# A helical minibinder at the loops of a YncE family protein

The target was a YncE family protein from Sphingobacteriaceae, possibly a single domain of it.

Target sequence: MKQKFLPALLLLSLAIFQACKKDREENQPKEQETIGVYVLYEGTMGQNNSGIAYYDLKTSQSNPDYFKTVNGYDLGETANDLQQYGSKIYCVVTGKKDEKQSFVEVINPVTGKSIKRISFNGASSGFLPRYIAFHKNKAYVSNYDGKIRRIDTASLQIDEQQVETGGAMEKMAIVNDKLYVVNSDHYDFRDAPNKHTVSVIDLNTFTKIKDIPVTTNPVKIAGSKNGDVFVASSIPWGGIGTYQKINLQTDAVTSTFSASIGDITIHENKGFAIVDPYTSNPAVKELNLSTGELGNSFITDGTQLKSPNRISVNTLTNEIVVSDVPDYTSPGKAYYFKADGKLAVTITTGINPNSAVFIYGTK

Starting minibinder sequence: MTFEEFKEELREIAEEIAEEDPDFDVDEEMDIVEDNDIPGFDEFIERMSYYSHTGNDELYQLAGEARMLVRKYRDEYEAELE

All structures and binding changes described here were predicted by computation, and none was measured.

## Helix 3 against the target's W237 and Y278

The first trial made the replacement Y51Q in helix 3 of the binder, where the tyrosine lay against the target's W237. With Y51Q applied, binding was presumably reduced relative to the starting design, which remained the baseline. The variant could not be placed on the target with confidence, so its contacts were unknown. A flexible, polar glutamine probably made a poor substitute for a flat ring beside a tryptophan.

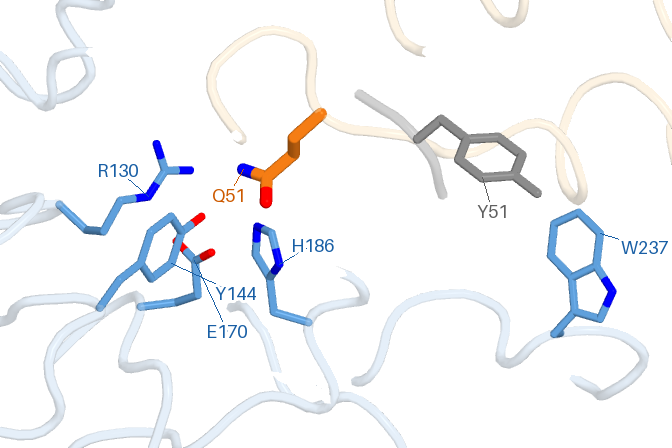
Y51Q laid onto the baseline's pose near the target's W237, H186 and Y144, with the old side chain in gray, the new one in orange and target residues in blue. The close-ups each come from a single predicted structure, whose polar contacts are dashed; the description keeps to bonds found in a majority of the models.

S49L changed a small residue of the same helix that rested on the target's Y278. It was evaluated for its predicted effect on binding, and the call was strongly unfavorable. No reliable arrangement of the complex emerged. Although leucine often pairs well with an aromatic ring, the space here may have been too tight for it.

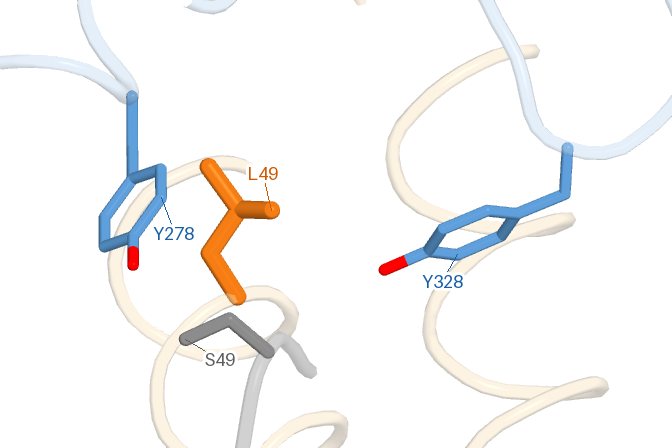
S49L with the target's Y278 and Y328.

One turn earlier, the binder's I45 also leaned on Y278. For the I45M variant, binding was expected to be weaker than the baseline's. Its position on the target was uncertain. Methionine kept the hydrophobic character, which suggested that the compact, branched shape of isoleucine mattered too.

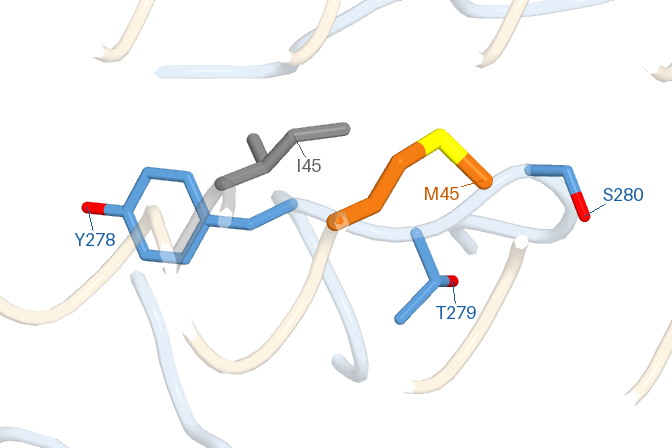
I45M with the target's Y278, T279 and S280.

The next trial, Y51M, put a nonpolar chain in place of the tyrosine that met the target's W237. Predicted affinity fell sharply, and again no trustworthy pose was found. Since both a polar and a nonpolar flexible chain had fared worse, the site appeared to favor the ring itself.

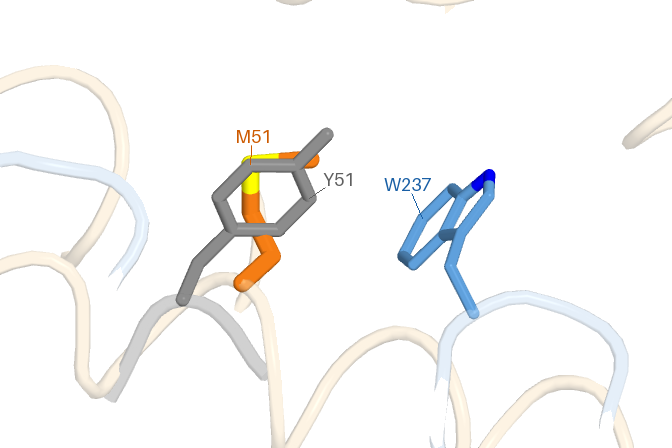
Y51M laid onto the baseline's pose beside the target's W237.

## Helix 4 at the target's Y187 and D327–T329

Near the beginning of helix 4, the binder's L59 sat against the target's Y187. With L59K applied, binding was presumably reduced. The modelling did not settle on a dependable complex. Lysine may have fitted the ring less well than leucine, while bringing a charge that is costly to shield from water.

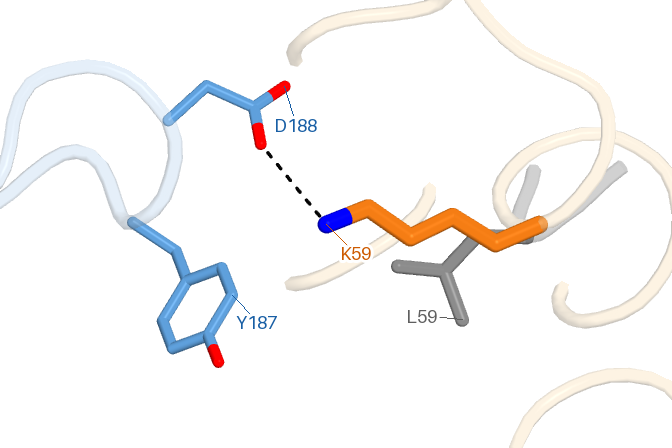
L59K with the target's Y187 and D188.

L59Y offered Y187 an aromatic neighbor in place of the same leucine. The call on its predicted binding was unfavorable, and this variant also lacked a credible pose. Taken together, the two replacements suggested a preference for a compact aliphatic side chain over a longer one with a polar end.

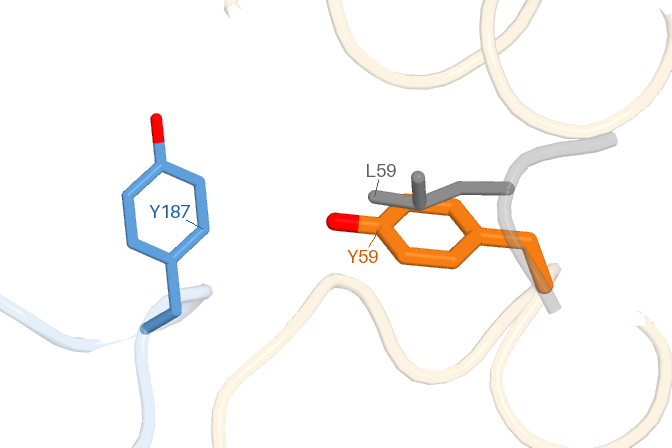
L59Y beside the target's Y187.

Farther along the helix, the binder's M68 lay across the target's D327 and T329. For the M68I variant, binding was expected to be much stronger than the baseline's, and it became the new baseline. The isoleucine only grazed the target's D327, Y328 and T329, but contacts shifted elsewhere. The binder's H53 exchanged a hydrogen bond to the target's R130 for one to the target's E42, and the binder's Y60 gained one to the backbone of the target's M45. Meanwhile, the binder's D21 lost its hydrogen bond to Y187, and its D57 lost contact with M45. A shorter side chain may have let the helix settle differently, though these contacts did not readily explain so large a gain.

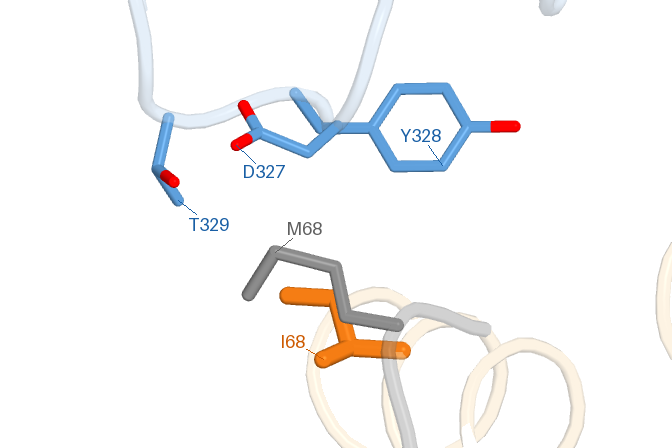
M68I with the target's D327, Y328 and T329.

## Helix 3 from the target's Y187 to T279

Y51M was then tried on the baseline carrying M68I, in which the tyrosine touched the target's Y187 as well as W237. Predicted affinity dropped steeply, and the variant's placement was unresolved. As before, methionine probably could not supply the broad, rigid face that tyrosine presented to the target.

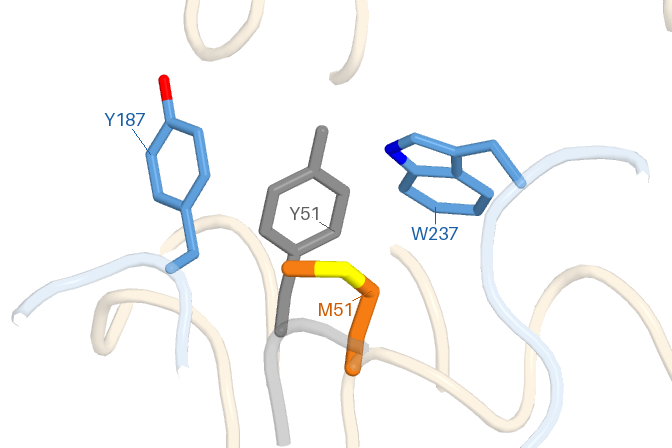
Y51M with the target's Y187 and W237.

The binder's E46 rested on the target's I235 and Y278 and formed a hydrogen bond with the target's S260. With E46F applied, binding was presumably maintained, and the baseline kept its glutamate. Phenylalanine preserved the contacts with I235 and Y278 but gave up the hydrogen bond, while the binder's Y50 came to rest on the target's P236. Added nonpolar surface may have roughly paid for the lost polar interaction.

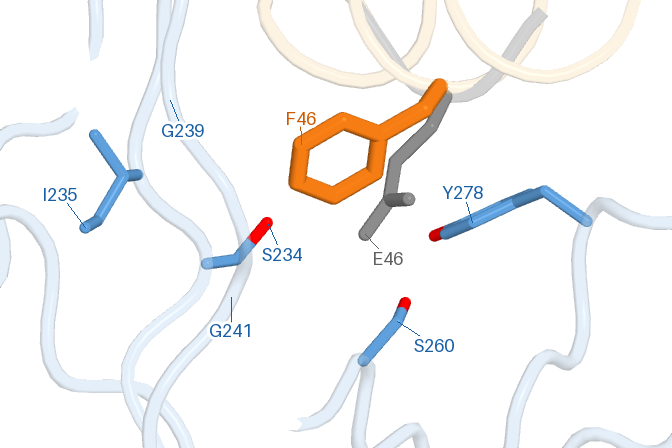
E46F among the target's I235, S260 and Y278.

D42S shortened and neutralized a binder side chain that lay against the target's T279. Its effect on predicted binding was judged favorable, and it joined M68I in the baseline. Serine still touched T279, and the binder's Y50 gained contact with P236. That contact had also appeared with E46F without a net benefit, so it was not a sufficient explanation. Possibly a small neutral group was easier to press against threonine than a carboxylate, which holds tightly to water.

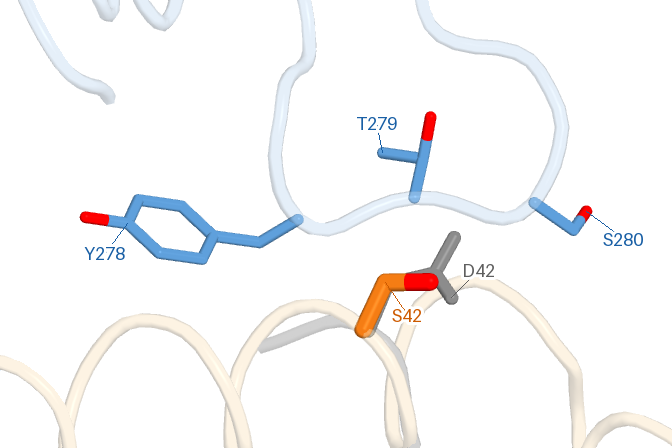
D42S with the target's Y278, T279 and S280.

## Helix 4 and the loop leading into it

The binder's R71 lay along the target's K306 and donated a hydrogen bond to the backbone of the target's P326. Binding of the R71H variant was expected to be weaker than the baseline's. Histidine merely brushed the target's P326 and Y328, and the contact between the binder's Y50 and P236 disappeared. The shorter side chain probably could not reach the backbone carbonyl that arginine had engaged.

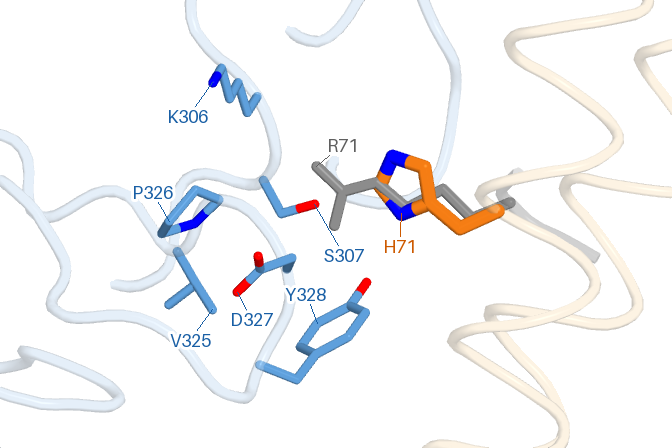
R71H near the target's K306, P326 and Y328.

Y60G removed a binder ring that covered the target's T44 and M45 and whose residue was hydrogen bonded to the M45 backbone. Predicted affinity went down. Glycine kept no lasting contact with the target. Farther along the helix, I68 settled on the target's Y328, and R71 gained hydrogen bonds to the backbone of the target's K306 and V325. These gains apparently did not make up for the missing ring, and glycine may also have loosened the helix.

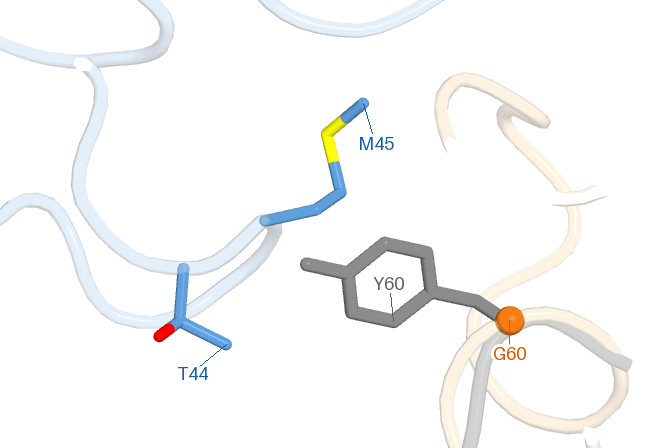
Y60G with the target's T44 and M45.

G64I added a side chain in helix 4 where the binder's glycine had no consistent contact with the target. With this replacement, binding was presumably enhanced, and it was carried forward with D42S and M68I. The isoleucine made only light contact with the target's Y328 and T329. It may have filled a little empty space or steadied the helix by displacing a flexible glycine, but the contacts alone did not establish the cause.

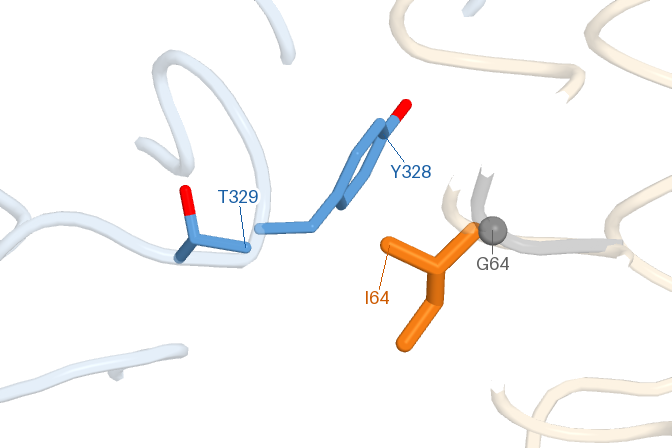
G64I near the target's Y328 and T329.

S52Q lengthened a residue in the loop between helices 3 and 4, where the binder's serine had no persistent partner on the target. The call on predicted binding was neutral, and the serine was retained. Glutamine just reached the target's Y278, probably too glancingly to matter.

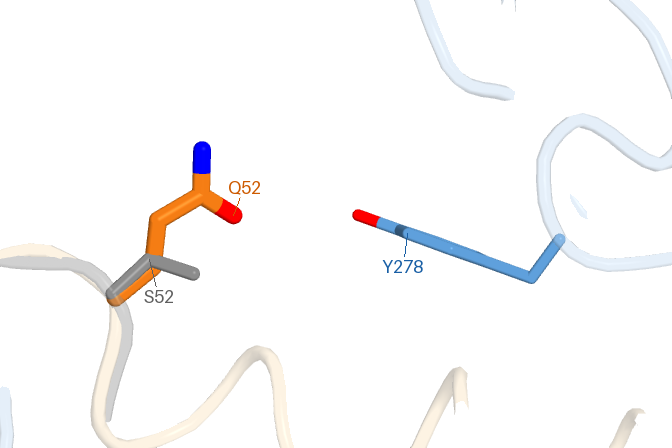
S52Q near the target's Y278.

## The interface as a whole

The best design combined D42S, G64I and M68I. It was predicted to bind far better than the starting design, and its interface was modelled with confidence.

Final sequence: MTFEEFKEELREIAEEIAEEDPDFDVDEEMDIVEDNDIPGFSEFIERMSYYSHTGNDELYQLAIEARILVRKYRDEYEAELE

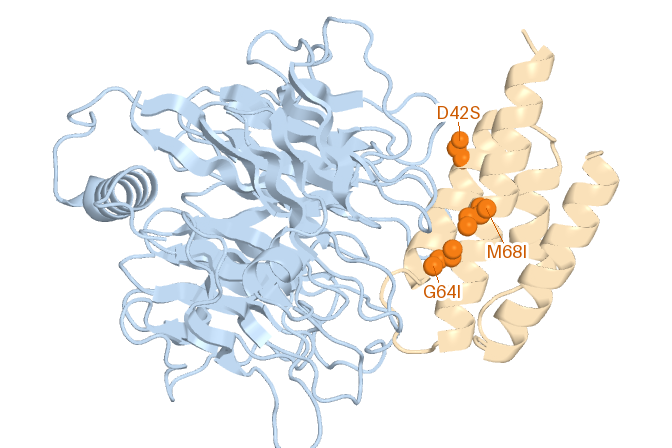
The whole final complex, with the target in pale blue, the binder in pale orange and the side chains that differ from the start as orange spheres.

The predictions favored a binder fitted closely to the target's exposed aromatic residues. On the binder, this meant a ring at position 51 against W237 and Y187, leucine at 59 against Y187, and isoleucine at 45 with a small serine at 49 against Y278. Tyrosine at 60 covered the target's T44 and M45, while arginine at 71 provided the reach to hydrogen bond with the target's backbone at K306 and P326. The binder's Y50 also lay on Y187, P236 and W237, and its D57 formed a salt bridge with K96, but neither was varied.

Predicted gains came from a small neutral residue at binder position 42, beside the target's T279, and from isoleucines at 64 and 68, facing the target's Y328 and T329. Position 46 tolerated glutamate or phenylalanine, and 52 serine or glutamine. The predictions argued against removing the rings at 51 or 60, enlarging 49, putting methionine at 45 or lysine or tyrosine at 59, and shortening 71.